# Designing a minibinder against a bacterial DUF4329 protein

The target was a bacterial protein containing a DUF4329 domain, and the sequence used may be only one domain of it.

Target sequence: MQDGGEADVGRQIAVLAMFGLMACASAGGAQAPKQRGSDAARSNSAAVRAAEAVVVAPEVLEGWRFLYQFITEVEFVLCLEGEQREDGVLYIDGFRLARMEEASISSVRYQPCQGPRYVGTAHNHPPVEGAGNLCYRSVPDRQSFEMDPRAIVDVVLCGEDKHLWVLKDGRTGGRGLDPE

Starting 72-residue minibinder: MLEKLFELFDAIQKYSIEDYKIYAGKPSKDPDTGEPVQKLAFKDKKTGEIVAIISVYDDDEGFSFEVEDFLE

Structure prediction before any mutation:
């Protein structure tokens, strides 16, 4: 897959700027397409939760906020812990800082996450002056997720109270996202 | 500034193991100095006991932090 060679902002929003890009499955800030029919069978009381395919525990959200606001000079990776429950909802109830080998403002190398409760990773897009929407996934981000058979979810931390999550089936969601 | 950040990473990574769960506290102020502080607590999943606390302070040079380790 090509990387486009653009600045990290352009590459970080590769879905928007082809040259880092990757017109990307989510292409151009489009939100997730229609929901999968698989959730219809759980329409009873779970219907209220069908729009929340991923639930993040409050203590995890506070941890994400903490780390995002203090760690602004590099990308970091969190190994997320949780479980997918019988209602089909993924519950993220913990995280650990991945063992990172190198990190920069636009990239990070880390040792694979381990553990029986691992459900995926979160990484941050640090705020950069002049950068627009940070809630997007680059081609490398998408490729890493697709190549990890143990990952259920991929999360981008893009603000103190903002994140984007994506599931293997293409569903997306998050917190603080702009309605586009 | 990166040196301090990687020292913070090392401190967090020391306690980032499967046996522990991480909790972040709300921003508060240090009772002695009045400086803004936020804390990460690491709790043993089996016993429920806090095994470490990392307190991060915001200062003129960026940040500083302290580690309280309750392990032997």
């Amino acid at each position: 897959m090509q990387d486009g060679g653009e600045a990290d902002v352009g590459r970080q929003i590769a879905v928007l700027a082809m040259f880092g890009l990757m017109a990307c499955a989510s292409a151009g800030g489009a939100q997730a397409p229609k929901q999968r029919g698989s959730d219809a069978a759980r329409s009873n009381s779970a219907a209220v939760r069908a729009a929340e395919a991923v639930v993040v525990a409050p203590e995890v959200l506070e941890g994400w906020r903490f780390l995002y606001q203090f760690i602004t000079e590099v990308e970091f990776v969190l190994c997320l812990e949780g479980e997918q429950r019988e209602d089909g909802v993924l519950y993220i109830d913990g995280f650990r800082l991945a063992r990172m080998e190198e990190a920069s403002i636009s990239s990070v190398r880390y040792q694979p996450c381990q553990g029986p409760r691992y459900v995926g990773t979160a990484h941050n897009h640090p705020p950069v002056e002049g950068a627009g929407n940070l809630c997007y996934r680059s081609v490398p981000d998408r490729q890493s997720f697709e190549m990890d058979p143990r990952a259920i979810v991929d999360v981008v931390l893009c603000g103190e109270d903002k994140h984007l999550w994506v599931l293997k089936d293409g569903r997306t969601g998050g917190r603080g996202l702009d309605p586009e | 500034m990166l040196e301090k950040l990687f020292e913070l990473f090392d401190a967090i990574q020391k306690y980032s193991i499967e046996d522990y769960k991480i909790y972040a506290g709300k921003p508060s102020k240090d009772p002695d100095t009045g400086e803004p502080v936020q804390k990460l607590a690491f709790k043993d999943k089996k016993t429920g006991e806090i095994v470490a606390i990392i307190s991060v302070y915001d200062d003129d040079e960026g940040f500083s932090f302290e580690v309280e380790d309750f392990l032997e």

The target's site included a helical stretch bearing E59, E62, F66 and F70, the following loop around I71, and a strand and loop running from D93 to M100. All structures and binding effects here were calculated, and none was observed experimentally. Each step was applied to the best design so far and compared with it.

## The binder's loops and the target helix

Step 1 made the edit A24->H, and predicted affinity fell sharply. The binder's A24, in a loop after its first strand, had rested against target E62. With histidine there, no reliable complex could be modelled, suggesting too little room for a ring beside the target helix. Alanine stayed.

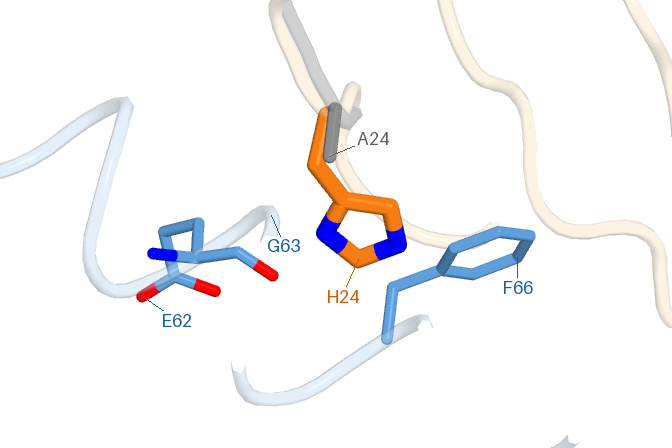
A24->H near target E62, G63 and F66, with the old side chain gray, the new one orange and target residues blue. These views use one predicted model apiece and draw its polar contacts as dashes; the text goes by what most predictions agree on, which may be fewer bonds.

Step 2 combined M1->N and S16->P, giving a much poorer predicted binder. M1 had only grazed target E73, while the loop residue S16 lay against target R96 and hydrogen-bonded to the L97 backbone. Proline has neither a hydroxyl nor a backbone NH, so it may have broken that link. However, the variant's placement was too uncertain to check, and both edits were dropped.

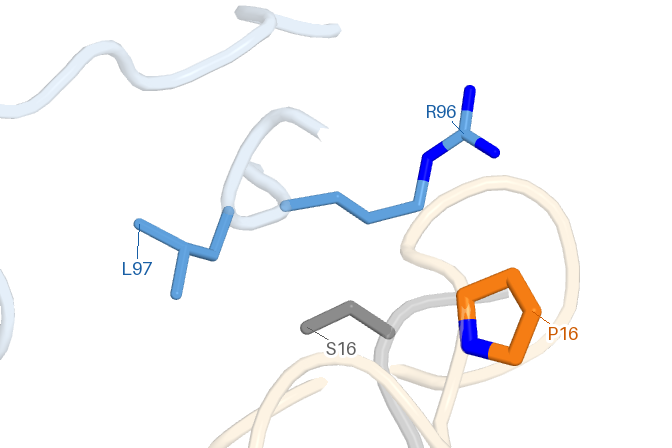
S16->P near target R96 and L97, with the variant laid onto the earlier pose.

In step 3, Q38->W with D60->E was favored by the calculation. On the binder's third strand, Q38 had touched target F66 and F70 and hydrogen-bonded to Q69. Tryptophan kept all of this and also packed against Q69, plausibly because it pairs a broad aromatic face with an NH donor. Binder position 60 made no lasting contact either way, so W38 was the likelier contributor, though it was not tested alone. Both edits were carried forward.

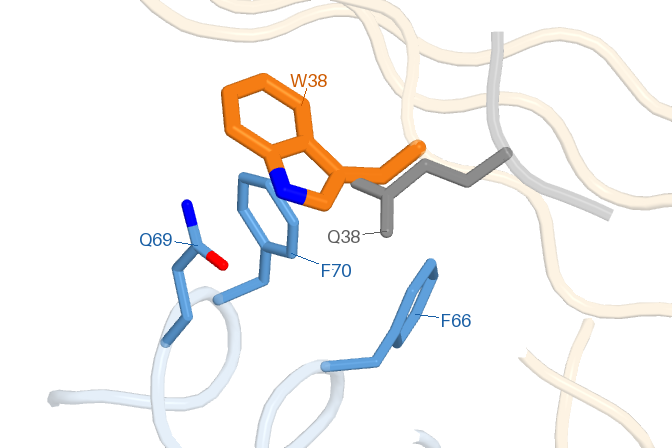
Q38->W near target F66, Q69 and F70.

Step 4, I17->D plus G25->W, was predicted to weaken binding greatly. Binder position 17 only brushed target R96 before and after. W25 found no stable partner, and the neighboring binder residues A24 and K26 lost their packing and salt bridge, respectively, with target E62. The bulky ring may have displaced this loop. Neither edit was kept.

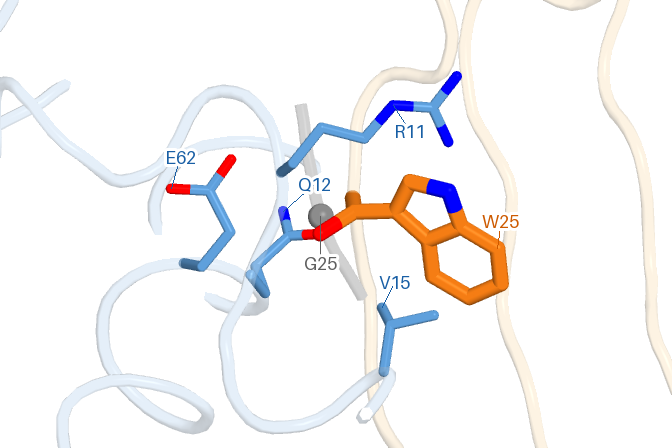
G25->W with target R11, Q12, V15 and E62, the old binder laid onto the new pose.

## The binder helix and the neighboring sheet

With F9->L in step 5, predicted affinity rose substantially. In the best design so far, F9 on the binder's helix had contacted target L97 and M100. Leucine held both and reached I71 too, a contact the phenylalanine had made in the starting design. A smaller, branched side chain apparently fitted this hydrophobic patch better than a rigid ring. L9 was retained.

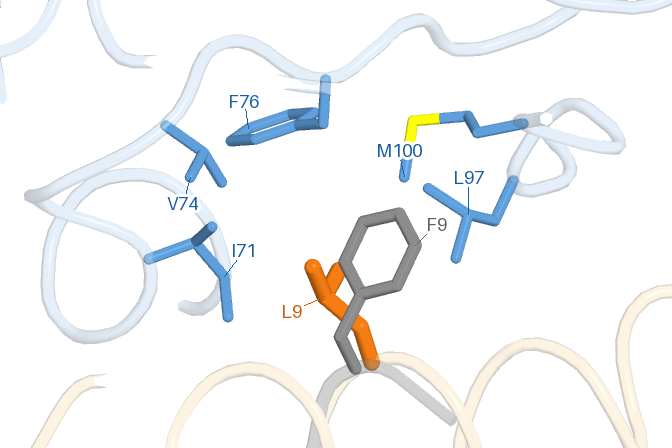
F9->L near target I71, V74, F76, L97 and M100.

Step 6 paired I12->V with Q13->M, and predicted binding was greatly reduced. On the binder's helix, V12 kept its contact with target L97 and added L67. M13 lay against target L97 and R99 but lacked the amide with which glutamine had probably made its hydrogen bond to the L97 backbone. The bond from binder W38 to target Q69 also vanished. The extra packing evidently did not compensate, and the pair was discarded.

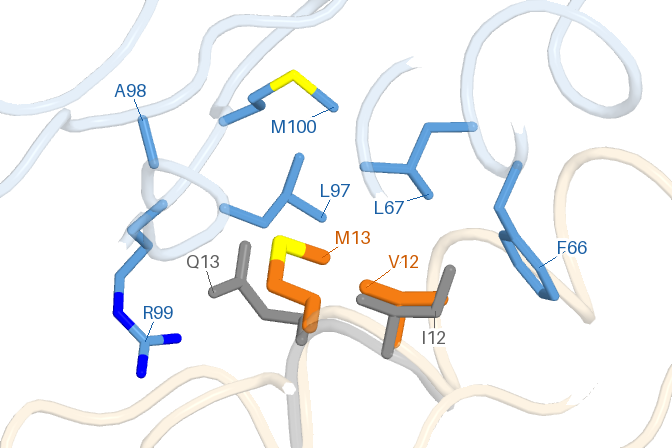
Q13->M and I12->V near target F66, L67, L97, A98, R99 and M100.

Step 7 tried Q13->W and A24->K, which the calculation strongly disfavored. Binder Q13 had been bonded to the target's L97 backbone and A24 had sat against E62, but the variant had no dependable pose. Lysine might seem a natural partner for E62, yet both replacements were larger and either could have caused crowding. Neither was adopted.

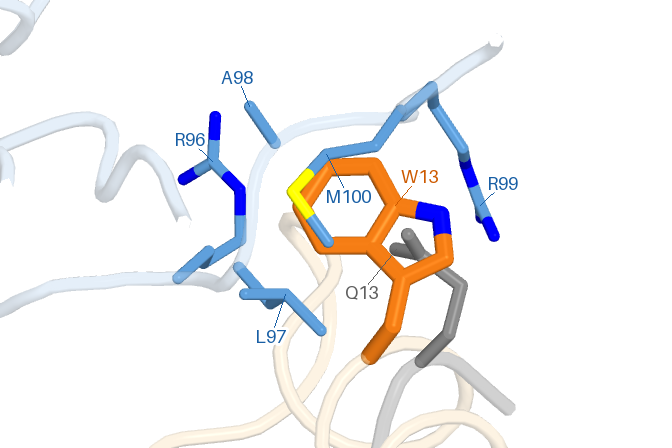
Q13->W near target R96, L97, A98, R99 and M100, with the variant laid onto the earlier pose.

For step 8, E18->Q and W38->M, predicted affinity dropped steeply. Binder loop position 18 made only glancing contacts in either form. M38 still touched target F66 and F70 but lost both the packing and the hydrogen bond with Q69, and binder F6 left target V74. This hinted that position 38 needed more than a greasy surface. The best design so far stood.

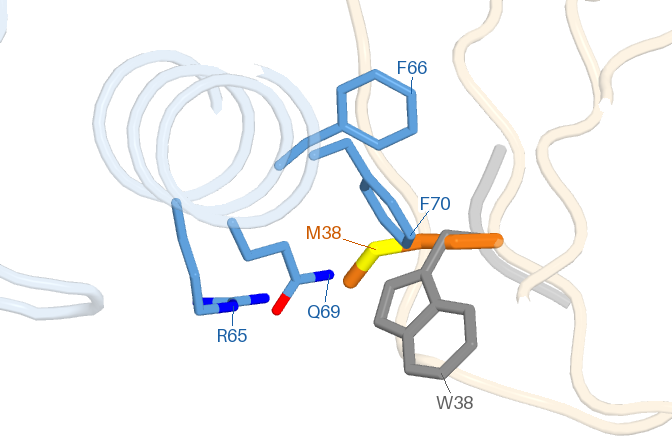
W38->M near target R65, F66, Q69 and F70.

After I22->V and G25->N in step 9, predicted binding was essentially unchanged. On the binder's first strand, valine touched target F95 as isoleucine had, and N25, like glycine, only skimmed E62. Binder Q13 and A24 gained hydrogen bonds to the backbones of target A98 and E59, while binder S16 lost its hold on R96 and L97. These changes may have cancelled out, and the edits were not taken up.

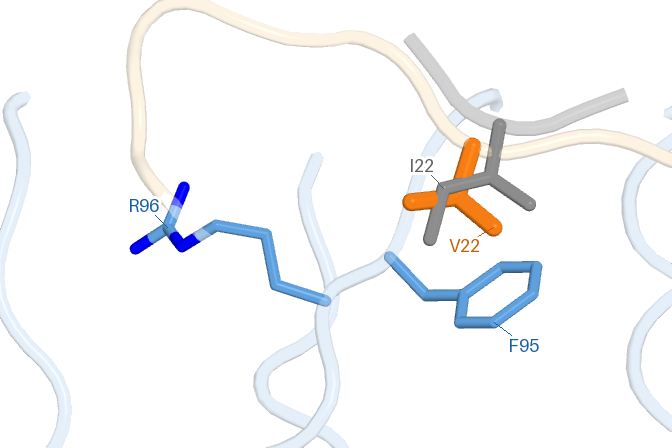
I22->V near target F95 and R96.

Step 10 introduced M1->S and A24->L and produced a far poorer predicted binder. The binder's first residue remained marginal to the interface. L24 reached target F66 as well as E62, but binder L8 lost target I71 and binder Q13 lost its grip on L97. A larger residue at 24 may have levered the binder's helix out of position. Both edits were set aside.

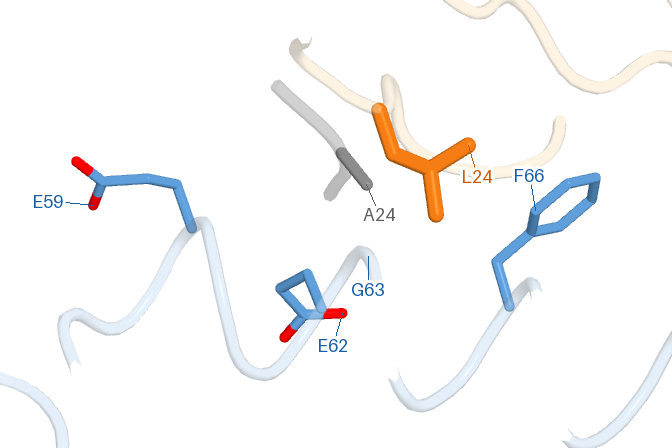
A24->L near target E59, E62, G63 and F66.

Step 11, L8->W with E18->L, was predicted to weaken binding severely. L8 on the binder's helix had packed against target I71, whereas E18 had hardly engaged the target. No trustworthy pose emerged, so crowding by the tryptophan was only a guess. Neither edit survived.

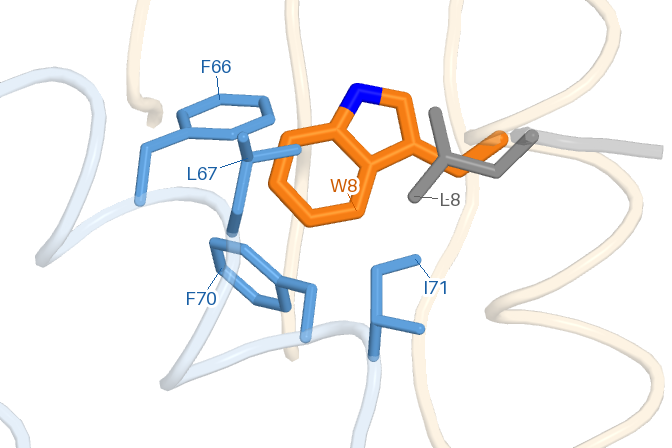
L8->W near target F66, L67, F70 and I71, with the variant laid onto the earlier pose.

In step 12, I22->W and K39->I greatly reduced predicted binding. W22 kept target F95, hydrogen-bonded to its backbone and reached L67, while binder position 39 lost a faint contact with F66. Elsewhere, binder A24 parted from target E62, and W38 lost its bond to Q69. Accommodating the ring may have disturbed the fit along the target helix, and the pair was rejected.

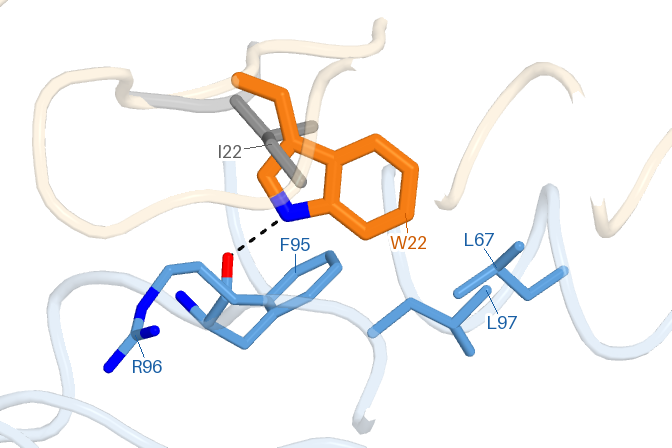
I22->W with target L67, F95, R96 and L97, the old binder laid onto the new pose.

Step 13 was V56->I, and predicted affinity fell. On the binder's fourth strand, both side chains packed against target F66 and F70. Despite some new packing elsewhere, binder Q13 and W38 lost their hydrogen bonds to target L97 and Q69, and binder L8 lost I71. Even one extra methylene seemed to unsettle the fit, so valine remained.

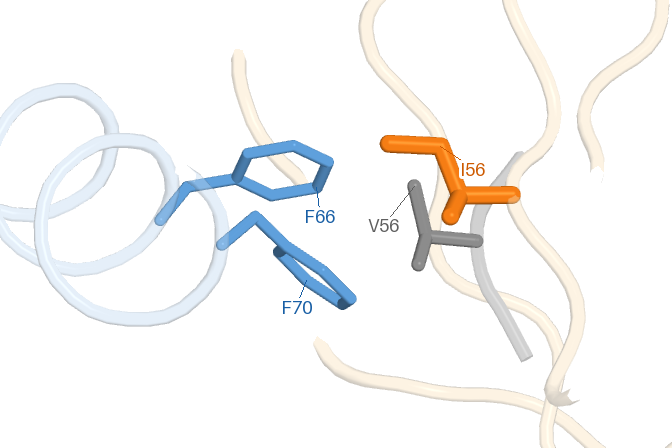
V56->I near target F66 and F70.

## The ends of the binder helix and the interface rim

Step 14 brought together L5->I and A24->G, yielding a better predicted binder. I5 touched target I71 and E73 just as leucine had, and G24 only grazed E62 and G63. The pose shifted, with binder Q13 adding hydrogen bonds to the backbones of target A98 and M100, and binder K26 packing against E62. Removing a side chain at 24 may have let the binder settle, consistent with the larger residues tried there, but the edits were not separated. Both were carried forward.

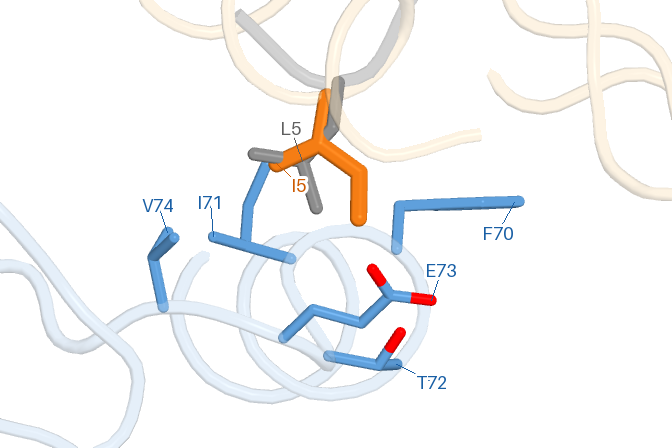
L5->I near target F70, I71, T72, E73 and V74.

Step 15, I17->E with D58->E, left predicted binding about the same. E17 barely reached target R96 despite their opposite charges, and binder E58 only brushed Q69 and F70. The pose moved, and binder Q13 and Y23 lost contacts with target A98 and E59, respectively. Both edited positions seemed too peripheral to add much, and neither change was kept.

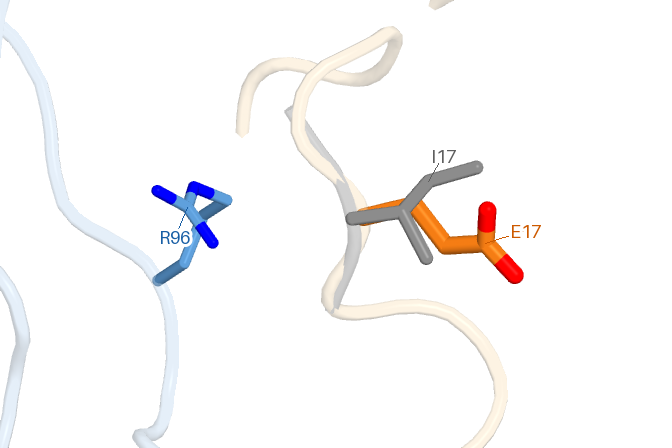
I17->E near target R96.

With F6->Y and K26->Q in step 16, predicted affinity held roughly level. On the binder's helix, Y6 stayed against target V74 and traded packing on A103 for a hydrogen bond to its backbone. Q26 still touched target E62 but, being neutral, lost the salt bridge. The pose shifted again, and a gain may have offset a loss. The best design so far was unchanged.

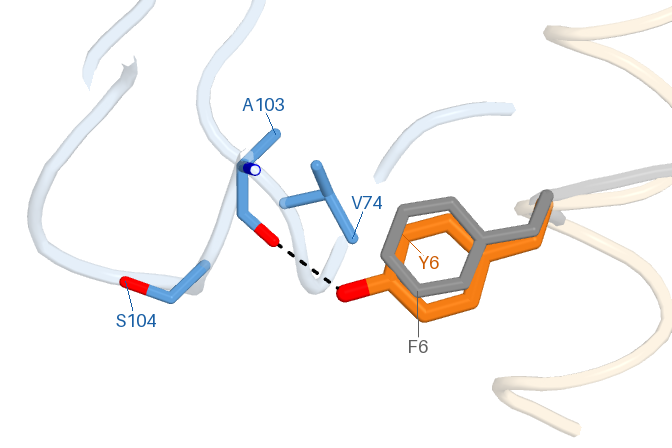
F6->Y near target V74, A103 and S104.

Step 17 combined I12->V and I17->E, with no appreciable change in predicted binding. In a shifted pose, V12 again touched target L67 and L97, binder L8 gained F70, and E17 remained marginal. The edits were not kept, but tolerance of V12 here pointed to Q13->M as the likelier problem in step 6, albeit in a different background.

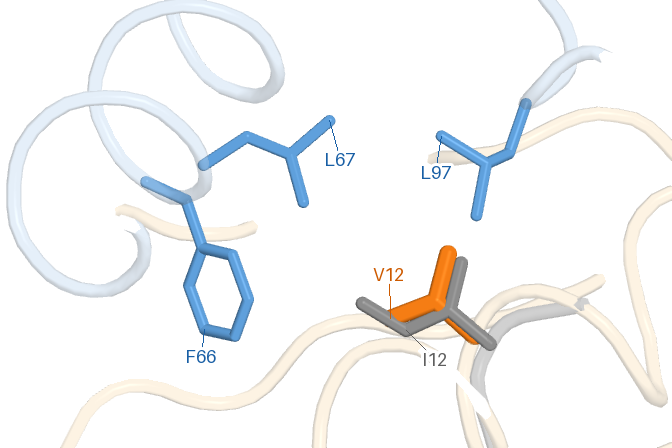
I12->V near target F66, L67 and L97.

## The whole interface

The overall best came from step 14 and carried L5->I, F9->L, A24->G, Q38->W and D60->E. It was a far better predicted binder than the start, with a confidently modelled interface.

Final sequence: MLEKIFELLDAIQKYSIEDYKIYGGKPSKDPDTGEPVWKLAFKDKKTGEIVAIISVYDDEEGFSFEVEDFLE

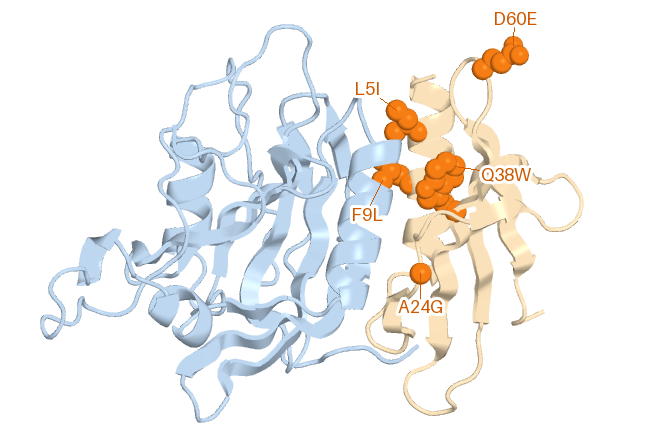
The final complex, with the target pale blue, the binder pale orange and side chains that differ from the start as orange spheres.

The predictions favored aliphatic side chains at binder positions 5, 8, 9 and 12 against the target's I71, L97 and M100 patch, especially leucine over phenylalanine at 9. Over target F66, Q69 and F70, they favored tryptophan at binder position 38, supported by L40, F63 and a compact V56. Beside the target's L97 to M100 backbone, the preferred design kept hydrogen-bonding residues, Q13 and S16. It also placed a modest branched residue at 22 against target F95, and lysines at 21, 26 and 45 opposite target E59, E62 and E81, though the K26 salt bridge appeared replaceable.

Above all, the calculations argued against overfilling the site. Glycine or alanine suited binder position 24, while every larger residue tried there came with a steep predicted loss, as did variants with tryptophan at 8, 13, 22 or 25. Most of those were paired edits, so individual blame remained uncertain, but a new local contact was generally disfavored when it cost established ones elsewhere.